# Mutating a nanobody against a RelE/ParE family toxin

The target is a type II toxin-antitoxin system RelE/ParE family toxin from Prevotellaceae, or possibly one domain of it: MVKILLLTPFKEVYRDIATYTLNEYGKTTLRKFTEEFTNITRRLADYPTSSPEEPLLKKLSHRYRSIIFRKNFKIIYRYEETSKVILLVDIWDMRMSTQNLMKKFKKKDCNK

The starting binder is a 120-residue nanobody: QVQLVESGGGMVQPGGSLRLSCAASGFEFELYDMSWVRRAPGKGPEWVSSIDFFHDRTLYADSVKGRFTISRDNAKNTLYLQMNSLKPEDTALYYCAKISRRNGSPYIDWGQGTQVTVSS

Structure prediction before any mutation:
Amino acid sequence: MVKILLLTPFKEVYRDIATYTLNEYGKTTLRKFTEEFTNITRRLADYPTSSPEEPLLKKLSHRYRSIIFRKNFKIIYRYEETSKVILLVDIWDMRMSTQNLMKKFKKKDCNK
Amino acid sequence: QVQLVESGGGMVQPGGSLRLSCAASGFEFELYDMSWVRRAPGKGPEWVSSIDFFHDRTLYADSVKGRFTISRDNAKNTLYLQMNSLKPEDTALYYCAKISRRNGSPYIDWGQGTQVTVSS
């Protein structure tokens, strides 16, 4: 069975976005946010490689994939096939510049 | 303001069981990893168990693995620790801990603790 593991940097970004969602839009919107995330993780566990490889990360040592979350966000992950573990690495706000996203991702030591 | 209130401690014989509870308020409980930490007499704090906010993934110290079970109920804002097969070395003040970050550094809120005493 494929396991989902949320890396610490992912948890931090997720919590920041969820807290903002709660503060600006209320508990009902946070619940929808959480439900959508849960549904995405179920889909990933069932189909770990069904999402496209992330073009911006092609030159890195790991095969990173991405999936749309909440219209304007993209979850960055990789699948460790030997251990059957999906590692959720980052969430990108796609309204940010590509250059800023790449700088932040490289600083998080995502090449590991 | 963050409040964590532990309860469920007491005196029990070796081999007995206790269930600890931690009532949380002042923050959105479902978004945070939670931990149990204990402090035995004359010793520093010892991490016991953690539970992730997502999928309820759990981790245990080797000394309690197989005997203790951490759980949470997000609807009730409550963290639990089921303690079975208790030993005298489990005697300690047990704390509920909320782990968060400030400026990239870990920030921890603690409760007041609940005493567990295991003796014949």

The site spans a target strand carrying Ile4 and Leu6, and helices bearing charged Lys11, Glu12 and Arg15 and aromatic Tyr14 and Phe37. All three binder loops, CDR1, CDR2 and CDR3, reach it. Numbering is sequential along each chain and follows no antibody scheme.

Every structure and binding outcome here is a prediction from a modeled interface, not a measurement. Each mutant is compared with its parent, the best design so far.

## Y32F, F54L, R57D and R101I

Would you keep this mutant or drop it? Drop it; predicted binding suffers.

In the parent, binder Tyr32 rests on target Arg15, and Phe54 on target Leu6, Phe37 and Thr41. Binder Arg57 hydrogen-bonds to the target's Ile4 backbone, while Arg101 forms a salt bridge with target Glu12, which isoleucine cannot do. The mutant has no reliable pose, so the cause stays open.

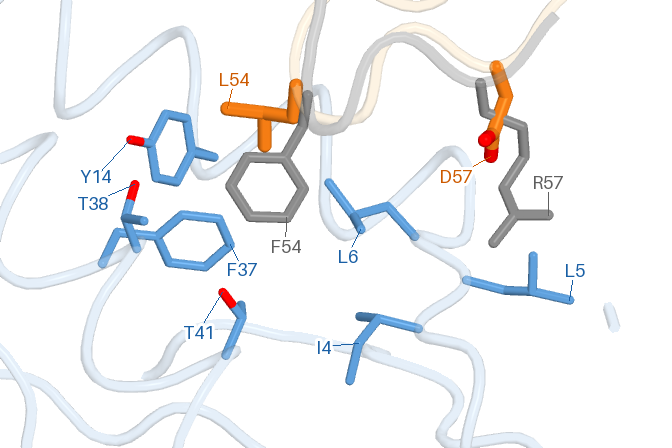
F54L and R57D near target Ile4, Leu6 and Phe37, with old side chains gray, new ones orange and target residues blue. The close-ups each come from a single predicted structure, whose polar contacts are dashed; a bond that most other predictions lack is treated as absent in the text.

## Y32F, D56S, R101T and S105K

Is this mutant an improvement or a regression? A predicted improvement, and it becomes the parent.

In CDR3, Thr101 trades arginine's salt bridge for a hydrogen bond to target Glu12 and adds packing against target Thr8. Binder Asn103 and Gly104 gain backbone hydrogen bonds to that glutamate, suggesting that a shorter side chain lets the loop settle closer. Binder Phe32 still meets target Arg15, while Ser56 and Lys105 make no lasting contact. No single mutation can take the credit.

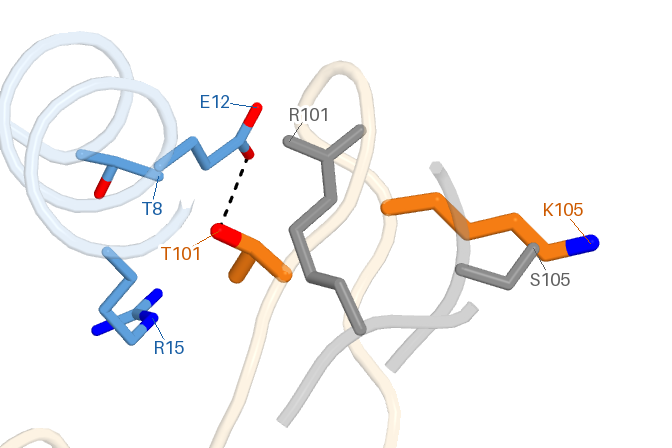
R101T and S105K, with target Thr8, Glu12 and Arg15.

## E28W, F54Q, R57Y and T101N

Should we expect this mutant to keep, gain or lose binding? It is likely to lose a great deal.

No trustworthy pose emerges. Tryptophan cannot reproduce binder Glu28's salt bridge with target Lys27, and Gln54 puts a polar amide where phenylalanine covers a largely hydrophobic target patch. Either could contribute.

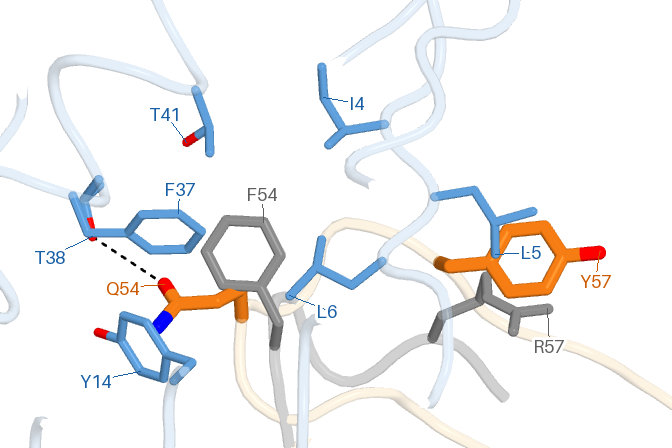
F54Q and R57Y, with target Leu5, Leu6 and Phe37.

## E30D, F32L and F54H

Would you hold on to this mutant? Drop it; predicted binding suffers badly.

Binder Glu30 only grazes target Leu30, but both phenylalanines provide packing, Phe32 against target Arg15 and Phe54 against the hydrophobic patch. Histidine may be too polar for that patch, though the mutant cannot be placed well enough to tell.

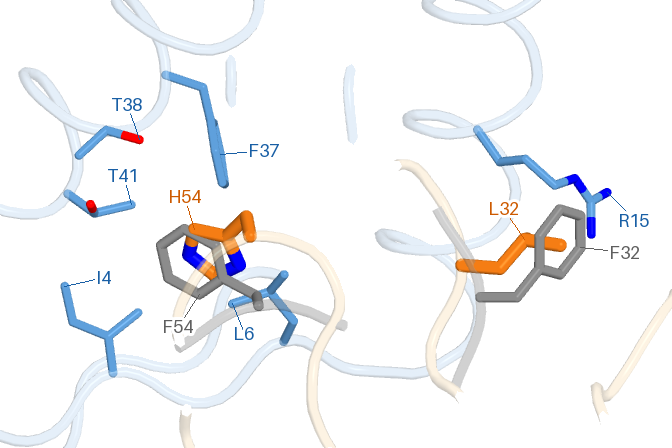
F54H and F32L, with target Leu6, Arg15 and Phe37.

## F53L and N103G

Is this pair a step forward or back? Neither; it is predicted to perform on par, so the parent stays.

Binder Leu53 reaches target Leu6, Lys11 and Tyr14 just as phenylalanine does. Gly103 retains the bond to target Glu12, which needs only backbone. Elsewhere, binder Glu28 gains target Leu30, while binder Asp52 and Phe54 lose contacts with target Lys11 and Leu6, respectively.

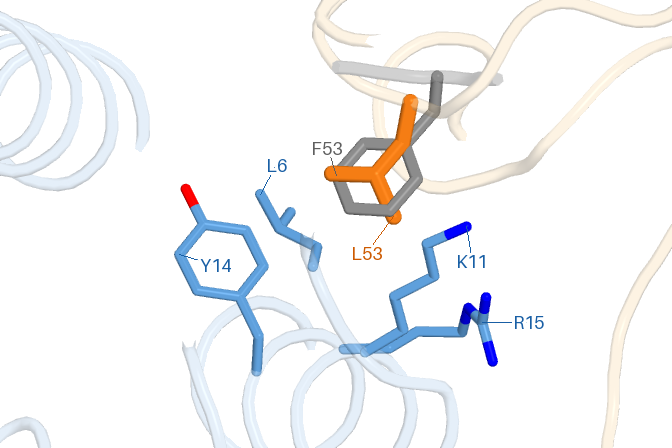
F53L, with target Leu6, Lys11 and Tyr14.

## H55G and R57D

Is binding expected to hold, rise or fall here? It is likely to fall.

Both CDR2 positions only brush the target in the parent, and Asp57 finds no charged partner. Binder Glu30 gains a hydrogen bond to target Thr34, but binder Thr101 loses its hold on target Thr8 and Glu12, so the cost may be indirect.

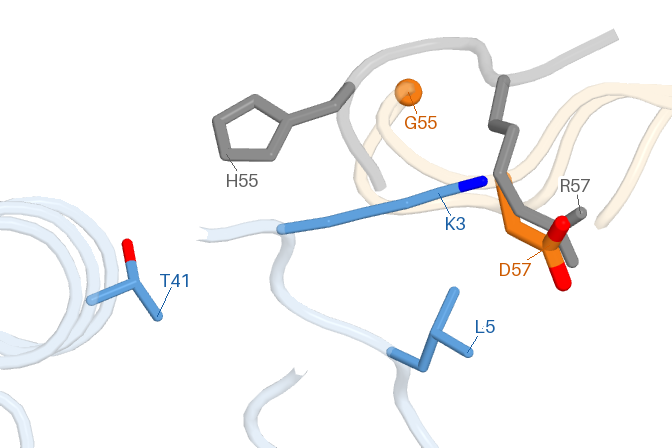
R57D and H55G, with target Lys3, Leu5 and Thr41.

## E28W and T101R

Would you keep this pair or discard it? Discard it; modeled binding weakens.

Binder Trp28 lies against target Leu22 and Lys27 but forfeits the salt bridge. Arg101 touches target Glu12 without threonine's hydrogen bond, and the backbone bonds from binder Asn103 and Gly104 vanish. This fits the idea that a long residue at 101 holds the loop away.

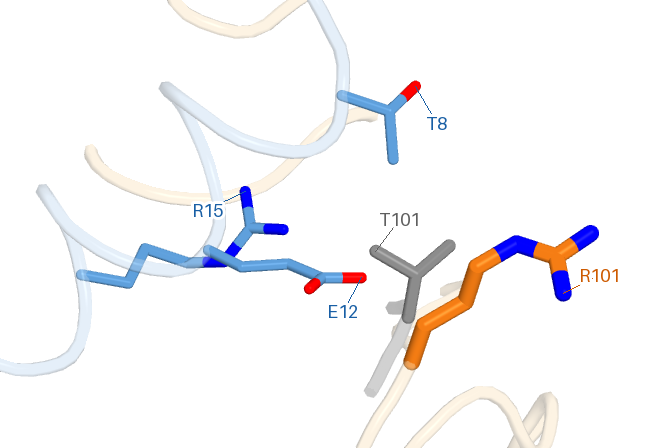
T101R, with target Thr8, Glu12 and Arg15.

## D33E, T101E and R102K

Does this mutant improve on the parent or regress? It is predicted to regress sharply.

Binder Asp33 pairs with target Lys11, and Arg102 with target Asp16. Their replacements preserve charge but alter reach, while Glu101 would bring an acid beside target Glu12. Repulsion is plausible, but there is no dependable pose to check.

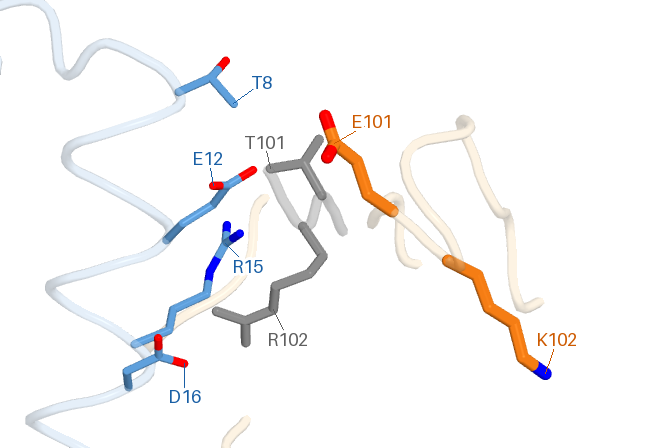
T101E and R102K, with target Glu12, Arg15 and Asp16.

## F53L, F54L and R57D

Is this mutant likely to keep, gain or lose binding? It is likely to gain, and it becomes the parent.

Binder Asp57 now forms a salt bridge with target Lys3 and packs against target Leu5. Leu54 covers the same patch as phenylalanine, while Leu53 gives up target Tyr14. Binder Glu28 and Glu30 gain target Leu30 and Thr34, although binder Leu31 and Asp52 lose bonds to target Arg15 and Lys11.

Each mutation has already appeared in a mutant that fails to improve, so their value seems to depend on their company.

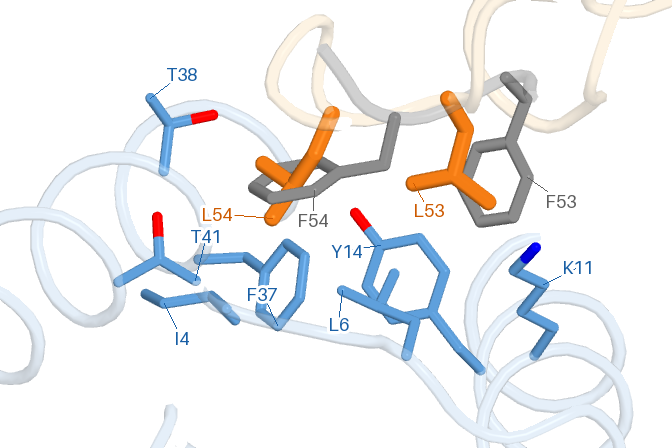
F54L and F53L, with target Leu6, Lys11 and Phe37.

## E28W, D33E and R102K

Would you carry this mutant forward? Drop it; predicted binding falls steeply.

Binder Glu33 and Lys102 preserve their salt bridges, but Trp28 loses the one to target Lys27. Binder Ser56 also loses the hydrogen bond it makes in this parent to the target's Ile4 backbone. Since binder Leu31 and Asp52 regain their bonds, the contacts explain the size of the drop poorly.

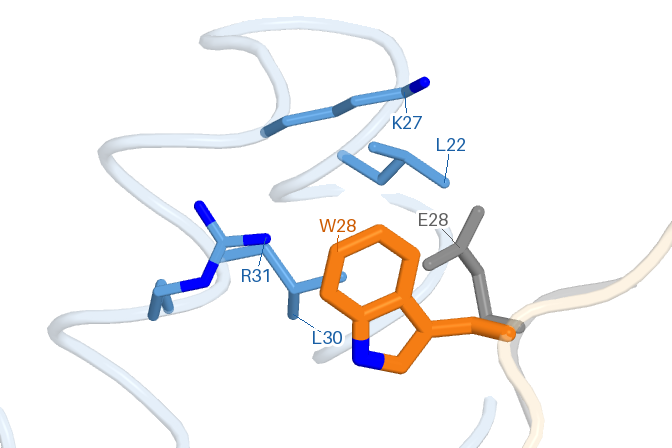
E28W, with target Leu22, Lys27 and Leu30.

## L53F and S56D

Are these two reversions an improvement or a regression? A large predicted regression.

Binder Phe53 recovers target Tyr14, but Asp56 lets go of the target's Ile4 backbone, and contacts with target Arg15, Thr34 and Thr41 slip elsewhere. Small, neutral serine may suit the strand better than a carboxylate, though its effect is not isolated.

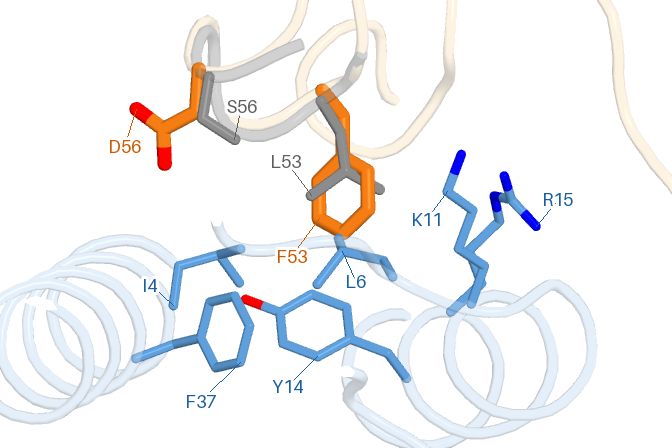
L53F and S56D, with target Ile4, Leu6 and Tyr14.

## D33I, D52P and R102Q

Do you expect binding to hold, grow or shrink? It is likely to shrink greatly.

These mutations remove the binder charges that pair with target Lys11 and Asp16, and proline may distort CDR2. With no credible pose for the mutant, their contributions remain uncertain.

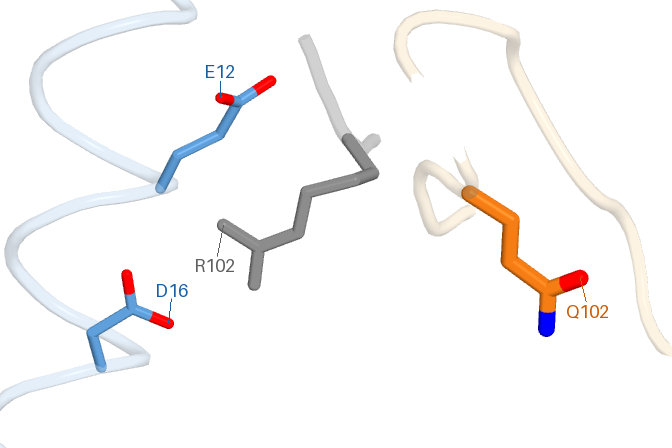
R102Q, with the mutant laid onto the parent's pose beside target Glu12 and Asp16.

## S100N and P106K

Would you keep this pair or drop it? Keep it; predicted binding improves, giving a new parent.

Binder Ser100 only skims target Arg15, whereas the longer asparagine hydrogen-bonds to it. Binder Leu31 also gains packing against target Tyr14. Lys106 makes no steady contact, but replacing proline could reshape CDR3, so the credit belongs to the pair.

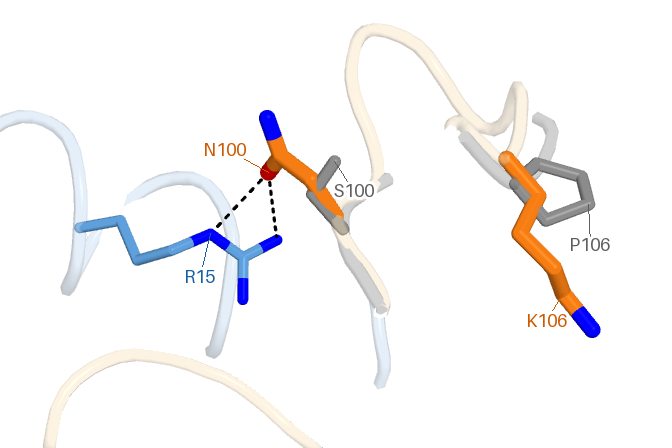
S100N and P106K, with target Arg15.

## L31F, L54F, N100D and N103G

Is this mutant better or worse than its parent? It is predicted to be far worse.

Binder Phe31 extends its reach to target Leu30 and Thr34, while neighboring Glu30 loses its bonds to target Arg31 and Thr34, perhaps through crowding. In CDR3, Asp100 loses the hydrogen bond to target Arg15, and Gly103 and Thr101 lose theirs to target Glu12. The added packing apparently cannot compensate.

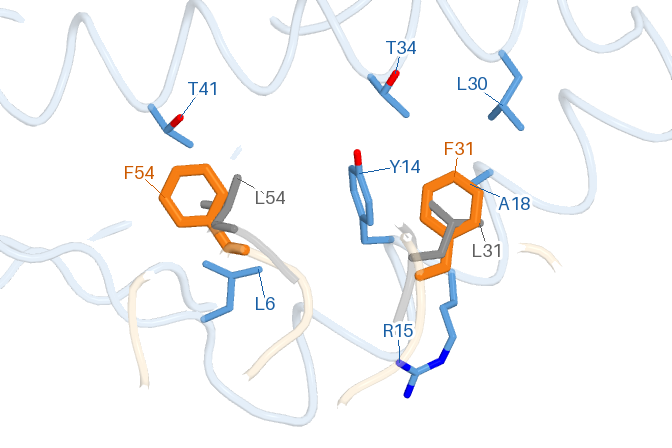
L31F and L54F, with target Leu6, Tyr14, Leu30 and Thr34.

## E28T, E30S and L54A

Should these smaller side chains keep, gain or lose binding? They are likely to lose it.

Binder Thr28 and Ser30 surrender the salt bridges to target Lys27 and Arg31. Ala54 still meets target Leu6 but falls short of Phe37 and Thr41. Binder Asn100 also loses its bond to target Arg15.

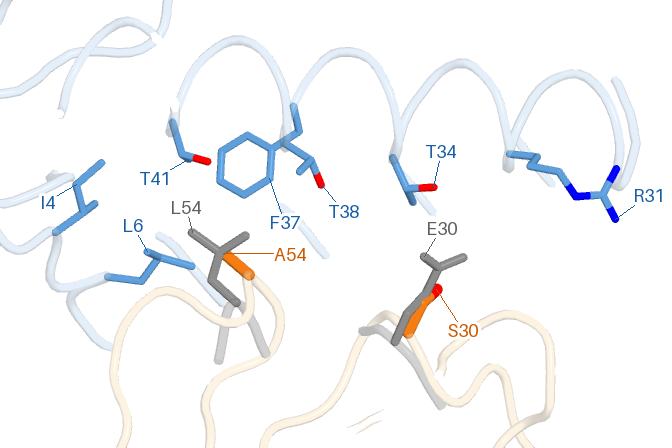
L54A and E30S, with target Leu6, Arg31, Thr34 and Phe37.

## D33T and T101A

Would you take this mutant or leave it? Leave it; computed binding suffers heavily.

Binder Thr33 offers target Lys11 a hydrogen bond in place of a salt bridge, although binder Asp52 picks up that pairing. Ala101 has no hydroxyl and scarcely reaches target Thr8, Glu12 and Arg15, all of which threonine engages. Binder Glu30 loses its contacts too.

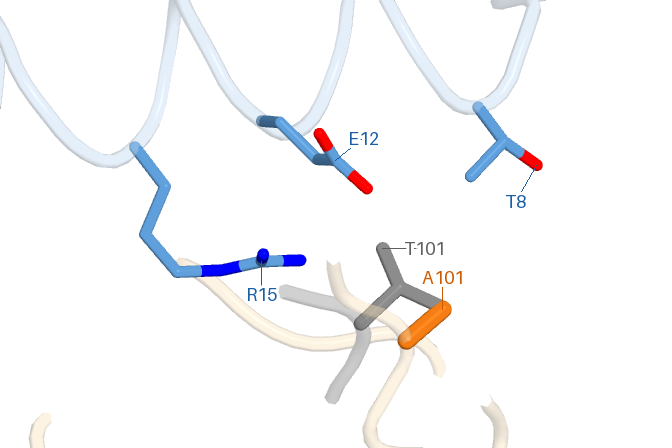
T101A, with target Thr8, Glu12 and Arg15.

## E28L, D33Y and T101W

Is this mutant an advance or a setback? A large predicted setback.

It removes the acids facing target Lys27 and Lys11 and puts a bulky ring where binder Thr101 fits. Lost charge pairing and crowding are reasonable guesses, since no reliable pose results.

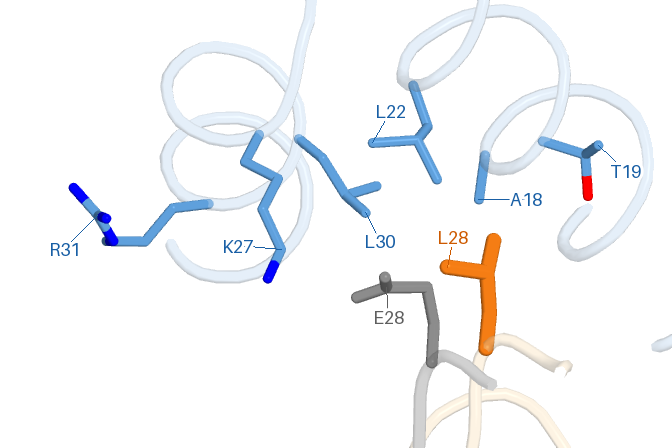
E28L, with target Leu22, Lys27 and Leu30.

## What this target wants from a binder

The best design carries Y32F, F53L, F54L, D56S, R57D, S100N, R101T, S105K and P106K. Its interface is modeled with confidence, and it is predicted to bind far better than the start.

Its sequence is: QVQLVESGGGMVQPGGSLRLSCAASGFEFELFDMSWVRRAPGKGPEWVSSIDLLHSDTLYADSVKGRFTISRDNAKNTLYLQMNSLKPEDTALYYCAKINTRNGKKYIDWGQGTQVTVSS

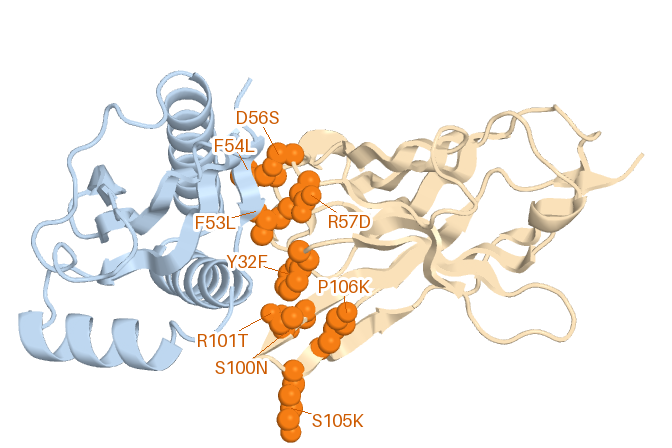
The final complex, with the target pale blue, the binder pale orange and side chains that differ from the start as orange spheres.

In CDR1, the predictions favor acids: Glu28, Glu30 and Asp33 pair with target Lys27, Arg31 and Lys11. Between them, hydrophobic Leu31 and Phe32 rest against target Arg15.

In CDR2, they favor leucines at 53 and 54 around target Leu6, combined with Ser56 for the target's Ile4 backbone and Asp57 for its Lys3.

In CDR3, they favor compact, neutral hydrogen bonders, Asn100 and Thr101, at target Arg15 and Glu12. Binder Arg102 pairs with target Asp16, and the backbone at 103 and 104 bonds to target Glu12.

Because the mutations come in groups, the warnings are inferences. The predictions disfavor removing the CDR1 acids, placing a polar or tiny residue at 54, and replacing Thr101. Even mutants that add packing or include charge-preserving swaps can fare much worse.